The target was a gene transfer agent family protein from Maritimibacter. Its binding site was largely helical, a hydrophobic surface bordered by loops and polar side chains.

Target sequence: MGKGMDPRSRKTFEADGKTWTLQFTTNALVELEEAVGKKIDAFLEAESHSLKDLRTMFWAGLIEHHPEVTQKQAGDIIDAAGGLEAIMGIINGAMTASLPEADAEDGSKGGAVGNGKAAA

Starting 82-residue minibinder: MSIAEKLDEIRRKYRTEGNTLEGVIELMREASSLFQEFQRQLASGALSSLSAEEIREIRIMFYIYMLKQLIKARVLRIKESQ

Computed backbone of the complex, before any changes:
């Protein structure tokens, strides 16, 4: 059963002693639209977003793999992961995993922790 | 140009280049590169003149734009696969 998901857009992280998976799927987009009360393109074109919008976007990225998570719990997961600073690294990892591998970020190897060197 | 100003440029490019998957992918690469520069400047002390509140605001800007780009990339992939 092909789920149509692109594994390059997936990122796991640890918070509160649990492993979480962030991935934006078709189901995530449907739920995001319902949660914000707007079509997805209109939501993305908005010039500003509230803190609730920030939490809702992160929440939508969790529901494919953690369908029981509420929007409030997504906020608790952000805090448990280490707040905005920690979440930024997770989002950046999801972005780099989504990029074409040819000349993507050095972290495209998935195990570049502590290496820091390009292709030496 | 400051980190916040460079992020605003990415946001503006999104209006013209964010309507194709290829454009969003390039914007994602730019945002990731800028995020790494931000982290380097934080670690080196180059941003020590900024208050904690100003640093928090820059983090929120990265959060918003990086998530929006991830979501838009998924939207565009779905549209292209339909």
């Amino acid at each position: 059963m092909g789920k149509g998901m692109d594994p390059r857009s997936r990122k796991t992280f640890e918070a509160d002693g649990k492993t979480w998976t962030l991935q934006f799927t078709t189901n995530a987009l449907v739920e995001l639209e319902e949660a914000v009360g707007k079509k997805i393109d209109a939501f993305l074109e908005a010039e500003s977003h509230s803190l609730k919008d920030l939490r809702t976007m992160f929440w939508a990225g969790l529901i494919e793999h953690h369908p029981e998570v509420t929007q409030k719990q997504a906020g608790d997961i952000i805090d448990a992961a280490g707040g905005l600073e920690a979440i930024m690294g997770i989002i950046n990892g999801a972005m780099t995993a989504s990029l074409p591998e040819a000349d993507a970020e050095d972290g495209s190897k998935g195990g570049a922790v502590g290496n820091g060197k390009a292709a030496a | 140009m400051s980190i916040a100003e460079k992020l605003d440029e990415i946001r503006r490019k999104y209006r013209t280049e964010g309507n194709t998957l290829e454009g969003v992918i390039e914007l994602m690469r730019e945002a990731s590169s800028l995020f790494q520069e931000f982290q380097r400047q934080l670690a080196s002390g180059a941003l020590s003149s900024l208050s904690a509140e100003e640093i928090r605001e820059i983090r929120i800007m990265f959060y918003i734009y990086m998530l929006k780009q991830l979501i838009k990339a998924r939207v565009l992939r779905i549209k292209e696969s339909q």

In the starting model, binder helix 3 ran along target residues including Phe24, Leu44, Leu54, Met57 and Ile91, while helix 2 faced the stretch from Met88 to Pro100. All structures and binding outcomes here came from computation, and none from experiment. Each mutant was compared with the parent sequence, meaning the best design up to that point. Substitutions always refer to the binder.

## Mutant 1: Ile71→Asn

Ile71→Asn underperformed the starting design in silico by a wide margin. Ile71, on helix 3, had sat among target Phe24, Leu32, Ile40, Leu44 and Met57. The mutant could not be placed on the target with confidence, so its contacts were unknown. A polar amide was probably costly to bury in such a nonpolar pocket.

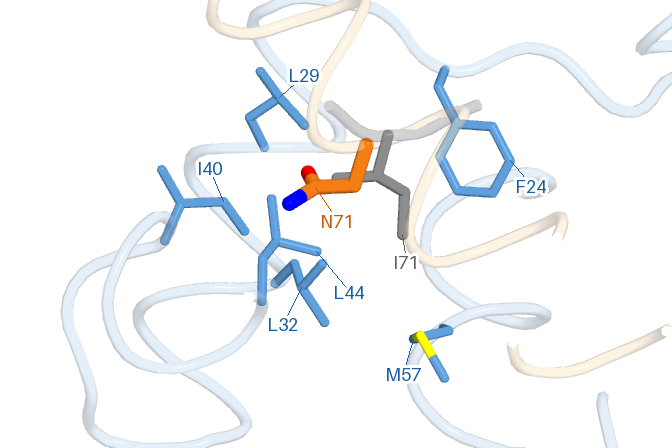
Ile71→Asn overlaid on the parent's pose near target Phe24, Ile40, Leu44 and Met57, with the old side chain gray, the new one orange and target residues blue. Throughout, dashed lines are the polar contacts of just the one model drawn; the text follows the consensus of the predictions, so the two can differ.

## Mutant 2: Phe35→Leu + Leu70→Tyr

Phe35→Leu + Leu70→Tyr underperformed the parent sequence in silico. On helix 2, the smaller Leu35 still touched target Met88 and Asn92 but no longer reached Gly89. On helix 3, Tyr70 kept the leucine's contacts with target Phe24, Ala94 and Met95 and added a hydrogen bond to the backbone of Ser9. Reduced coverage at 35 or a bulky ring at 70 could have been responsible.

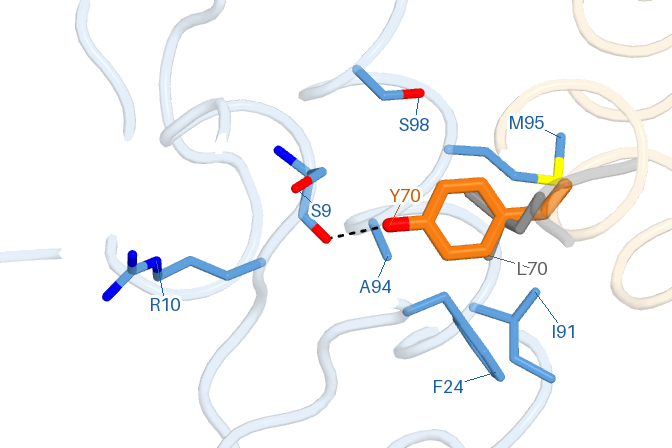
Leu70→Tyr with target Ser9, Phe24, Ala94 and Met95.

## Mutant 3: Tyr63→Lys + Leu67→Tyr

With Tyr63→Lys + Leu67→Tyr, the design heavily underperformed in silico. Tyr63, on helix 3, had lain against target Leu54, Leu84, Ile87 and Ile91. Lys63 left that patch and formed a salt bridge with target Glu85. Tyr67, one turn along, added contacts with target Phe58 and Met88 and a hydrogen bond to the Met57 backbone. The pose shifted, and binder Ser32 and Phe35 lost contacts. The new polar bonds apparently did not compensate for the disturbed packing, though the blame could not be divided between the substitutions.

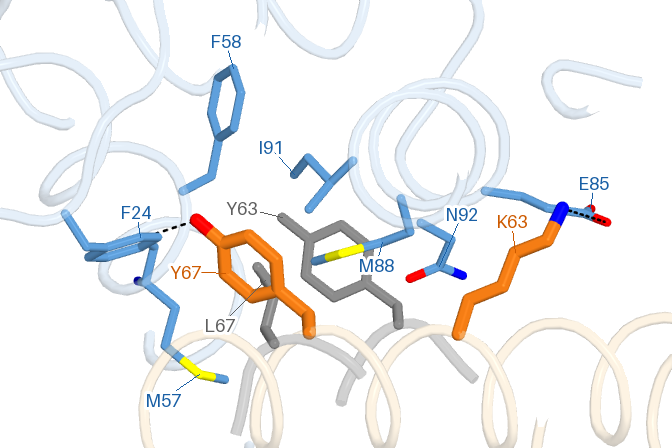
Tyr63→Lys + Leu67→Tyr with target Met57, Phe58, Glu85, Met88 and Ile91.

## Mutant 4: Ile25→Glu + Met28→Val

The helix 2 mutant Ile25→Glu + Met28→Val underperformed its parent in silico. Glu25 gave up the isoleucine's contact with target Pro100 and only grazed Arg8. The shorter Val28 retained target Met95 but lost Leu99. Together they probably left this nonpolar edge of the site less well covered.

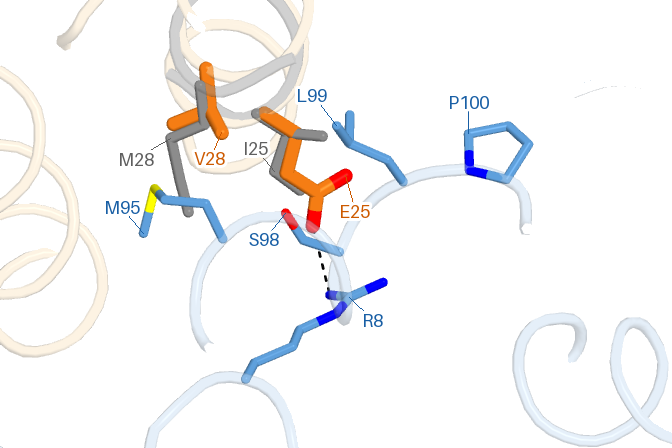
Ile25→Glu + Met28→Val with target Arg8, Met95, Leu99 and Pro100.

## Mutant 5: Ile60→Trp + Val75→Met

Ile60→Trp + Val75→Met performed about as well as the parent sequence in silico and was not retained. On helix 3, position 60 moved from target Leu84 to Leu51 and Leu54, while position 75 kept Ile40 and exchanged Leu29 for Asp41. The larger side chains seemed to redistribute the packing without improving it.

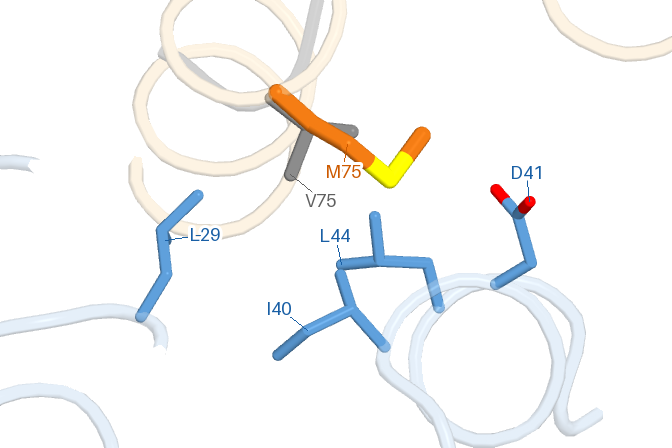
Val75→Met with target Leu29, Ile40, Asp41 and Leu44.

## Mutant 6: Leu70→Met + Arg77→Phe

Leu70→Met + Arg77→Phe left performance in silico essentially unchanged, and the parent was kept. Met70 reproduced the leucine's contacts with target Phe24, Ala94 and Met95, as suited a flexible hydrophobic residue of similar size. Near the end of helix 3, Phe77 lost the arginine's hydrogen bond to the target Ser98 backbone and merely brushed Lys3 and Gly4. That bond therefore appeared dispensable.

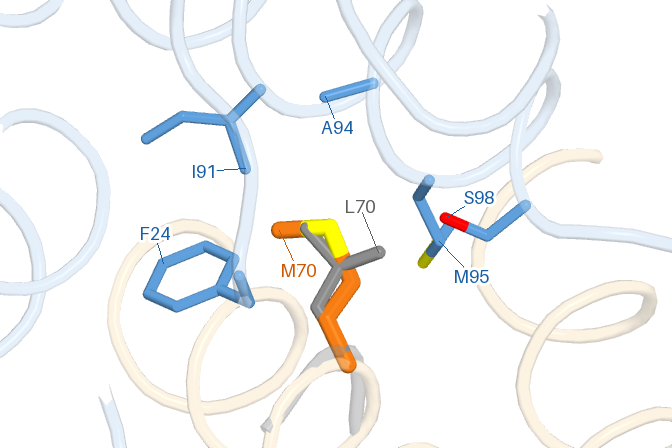
Leu70→Met with target Phe24, Ala94 and Met95.

## Mutant 7: Arg59→Ala

Arg59→Ala roughly matched the parent sequence in silico and was not carried forward. Truncating this helix 3 residue removed a salt bridge to target Glu85, while Ala59 and binder Met66 picked up contacts with target Met88. The salt bridge may have contributed little, as is common for charge pairs exposed to water, or the new packing may have offset its loss.

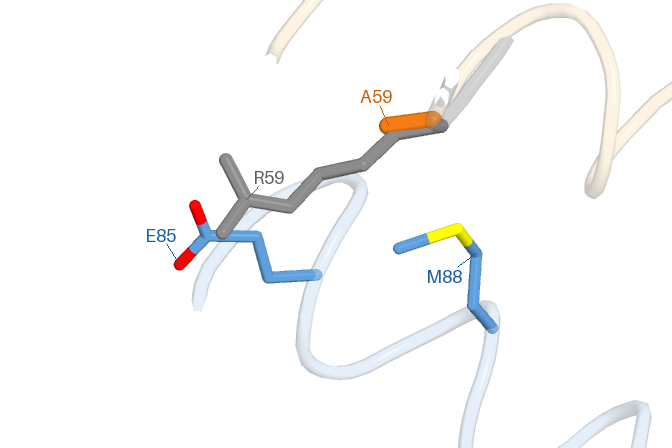
Arg59→Ala with target Glu85 and Met88.

## Mutant 8: Ser32→Glu

In silico, Ser32→Glu underperformed the parent. Both side chains hydrogen-bonded from helix 2 to target Asn92. Elsewhere, however, the mutant lost the salt bridge from binder Arg15 to target Glu47, the contact of Phe35 with target Gly89, and the hydrogen bond from Tyr63 to the target Leu54 backbone. Although some packing was gained, the longer, charged side chain may have disturbed how the binder sat.

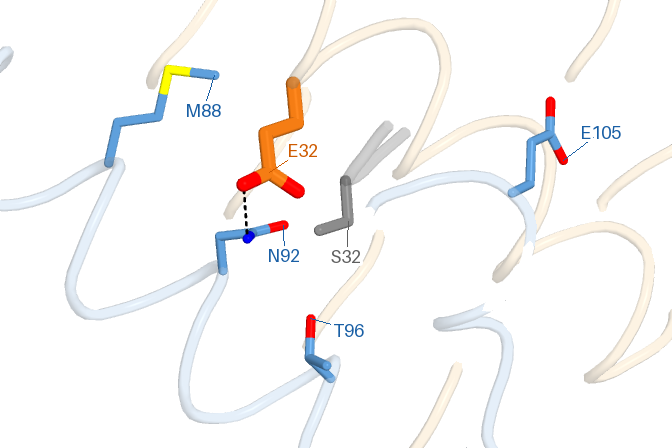
Ser32→Glu with target Met88, Asn92 and Thr96.

## Mutant 9: Tyr63→Phe

Tyr63→Phe outperformed the parent sequence in silico and replaced it. Removing the hydroxyl eliminated the hydrogen bond to the target Leu54 backbone. The ring nevertheless stayed against target Leu54, Leu84, Ile87 and Ile91, and now also reached target Phe58 and Ile78. This pocket seemed to prefer a wholly nonpolar ring to a buried hydroxyl, consistent with the lysine having left it in mutant 3.

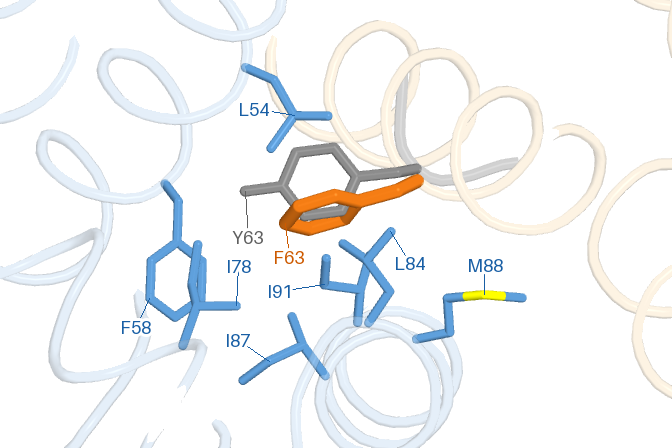
Tyr63→Phe with target Leu54, Phe58, Ile78, Leu84, Ile87 and Ile91.

## Mutant 10: Arg11→Asn + Arg29→Gln

Arg11→Asn + Arg29→Gln underperformed the new parent in silico. In that parent, Arg11 on helix 1 formed a salt bridge with target Glu47, and Arg29 on helix 2 formed one with Glu101. Asn11 scarcely reached Glu47, while Gln29 stayed against target Leu99 and made a neutral hydrogen bond to Glu101. Losing positive charge opposite these glutamates was the likely cost, although neither position was tested alone.

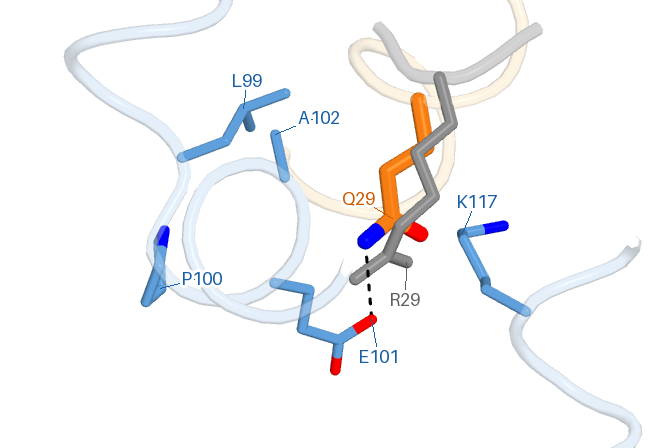
Arg29→Gln with target Leu99, Pro100 and Glu101.

## Mutant 11: Tyr14→Phe + Ile25→Gln

The pair Tyr14→Phe + Ile25→Gln outperformed its parent in silico, and both substitutions were carried forward. On helix 1, Phe14 settled against target Leu44, which the tyrosine had hardly touched. Gln25 lay along both target Leu99 and Pro100, where isoleucine had contacted only the proline. Binder Lys72 lost its salt bridge to target Asp41. Broader packing at either edge of the site could explain the gain.

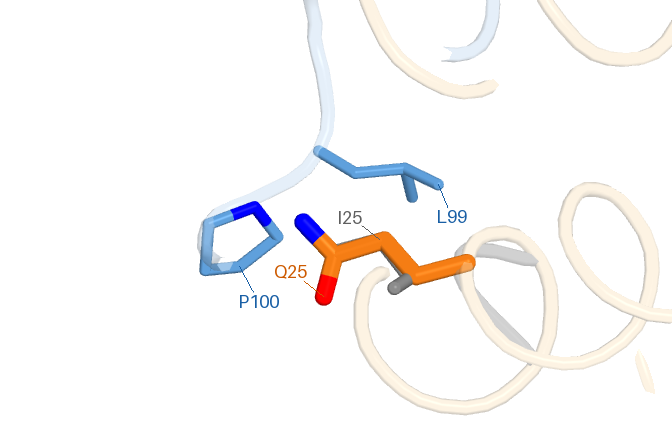
Ile25→Gln with target Leu99 and Pro100.

## Mutant 12: Arg56→Leu + Lys72→Val

Arg56→Leu + Lys72→Val fell far short of the parent sequence in silico. The direct contacts of these helix 3 positions did not explain the drop: residue 56 still only skimmed target Leu84, and residue 72 still touched Leu44. Binder Phe14 did lose target Leu44, and Ile71 lost target Ile40. Valine's low helix propensity or the removal of positive charge may have contributed.

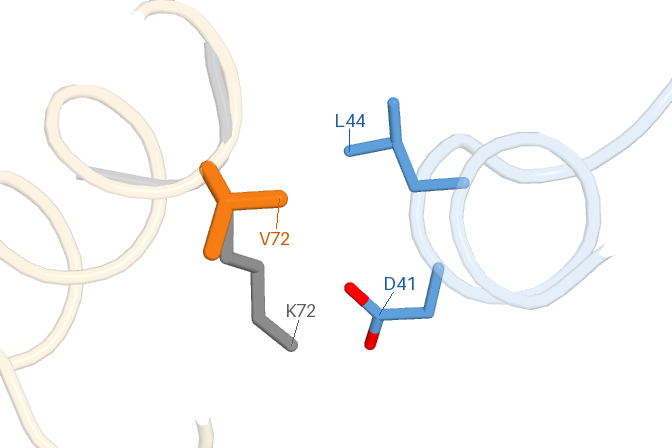
Lys72→Val with target Asp41 and Leu44.

## Mutant 13: Ile71→Ser

Ile71→Ser severely underperformed in silico. Serine retained only target Leu44, losing Phe24, Leu32, Ile40 and Met57, and binder Phe14, Phe38 and Arg59 also lost contacts. Together with the asparagine in mutant 1, this suggested that the pocket needed a hydrophobic side chain large enough to fill it.

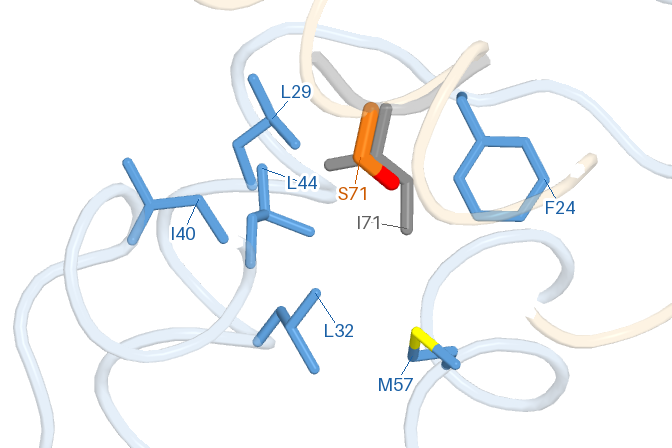
Ile71→Ser with target Phe24, Leu32, Ile40, Leu44 and Met57.

## Mutant 14: Gln25→Leu + Lys68→Trp

For Gln25→Leu + Lys68→Trp, the result in silico was far below the parent. Leu25 preserved the contacts with target Leu99 and Pro100. On helix 3, Trp68 kept the lysine's packing and backbone hydrogen bond with target Leu44, but lost Met57 and both the packing and the hydrogen bond with His49. Binder Phe14, Ile71 and Arg74 also lost contacts. A rigid indole may have fitted poorly where the slender lysine had been, although the substitution was not isolated.

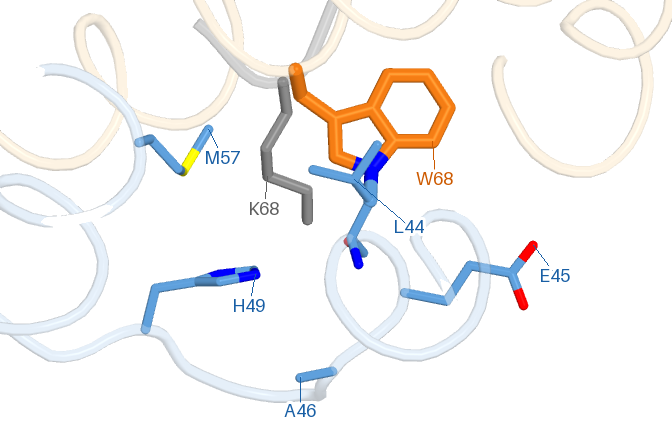
Lys68→Trp with target Leu44, Ala46, His49 and Met57.

## Mutant 15: Gln36→Glu + Phe62→Leu

Gln36→Glu + Phe62→Leu outperformed the parent in silico and became the new parent sequence. On helix 2, Glu36 hydrogen-bonded to target Asn92, which the glutamine had only grazed. On helix 3, Leu62 remained against target Met88. Binder Phe63 gained Met88 while losing target Phe58, and Leu67 reached target Leu54. The new hydrogen bond, the repacking around the smaller leucine, or both could have helped.

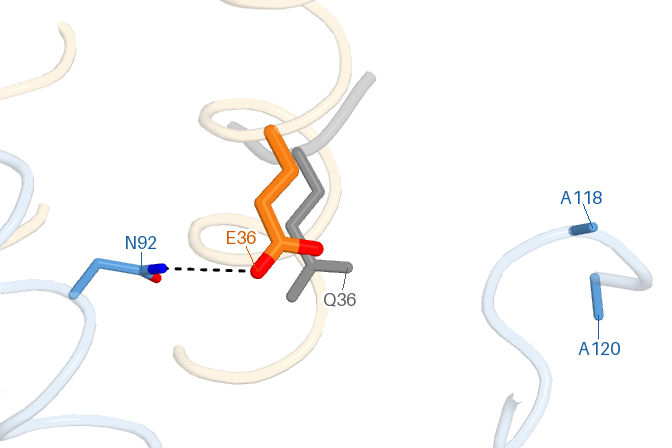
Gln36→Glu with target Asn92, Ala118 and Ala120.

## Mutant 16: Arg74→Met

Arg74→Met was about level with the parent sequence in silico and was not kept. Methionine at this helix 3 position maintained contacts with target Thr25 and Leu29 but lost Phe24. The arginine had probably served mainly through its aliphatic stem, which methionine could largely mimic.

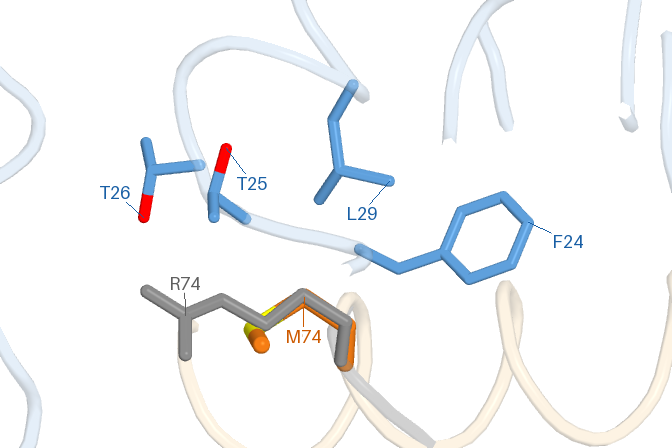
Arg74→Met with target Phe24, Thr25, Thr26 and Leu29.

## Final design

The best design was mutant 15, carrying Tyr14→Phe + Ile25→Gln + Gln36→Glu + Phe62→Leu + Tyr63→Phe. It far outperformed the starting design in silico, and its interface was predicted with confidence.

Final sequence: MSIAEKLDEIRRKFRTEGNTLEGVQELMREASSLFEEFQRQLASGALSSLSAEEIREIRIMLFIYMLKQLIKARVLRIKESQ

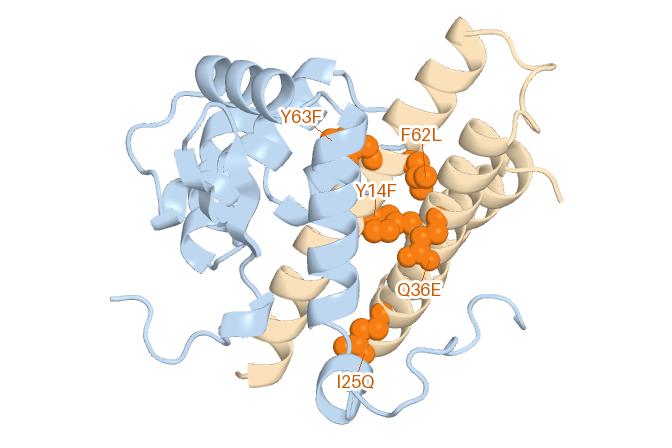
The final complex, with the target pale blue, the binder pale orange and the side chains that differ from the start as orange spheres.

## What the predictions favored

The predictions favored a hydrophobic face on binder helix 3. The clearest preferences were isoleucine at 71, in the pocket around target Phe24, Ile40 and Met57, and phenylalanine at 63, among target Leu54, Ile87 and Ile91. Binder Met66, Leu67 and Leu70 lined the surface between them, with methionine apparently acceptable at 70.

Around this core, the best model placed Phe14 against target Leu44, Phe35 and Leu62 against Met88, and Gln25 and Met28 against Leu99. Polar contacts came from a small Ser32 and from Glu36 at target Asn92, Lys68 at His49, and arginines facing Glu47 and Glu101. Most of this support rested on paired substitutions. Positions 59 and 74 tolerated loss of charge, and 60, 75 and 77 also appeared permissive.

The predictions argued against small polar residues at 71 and glutamate at 32. Less directly, they disfavored lysine at 63, tryptophan at 68, valine at 28 or 72, and neutralizing Arg11 and Arg29 together. Overall, they favored filling the hydrophobic pockets over adding polar bonds at the expense of that packing.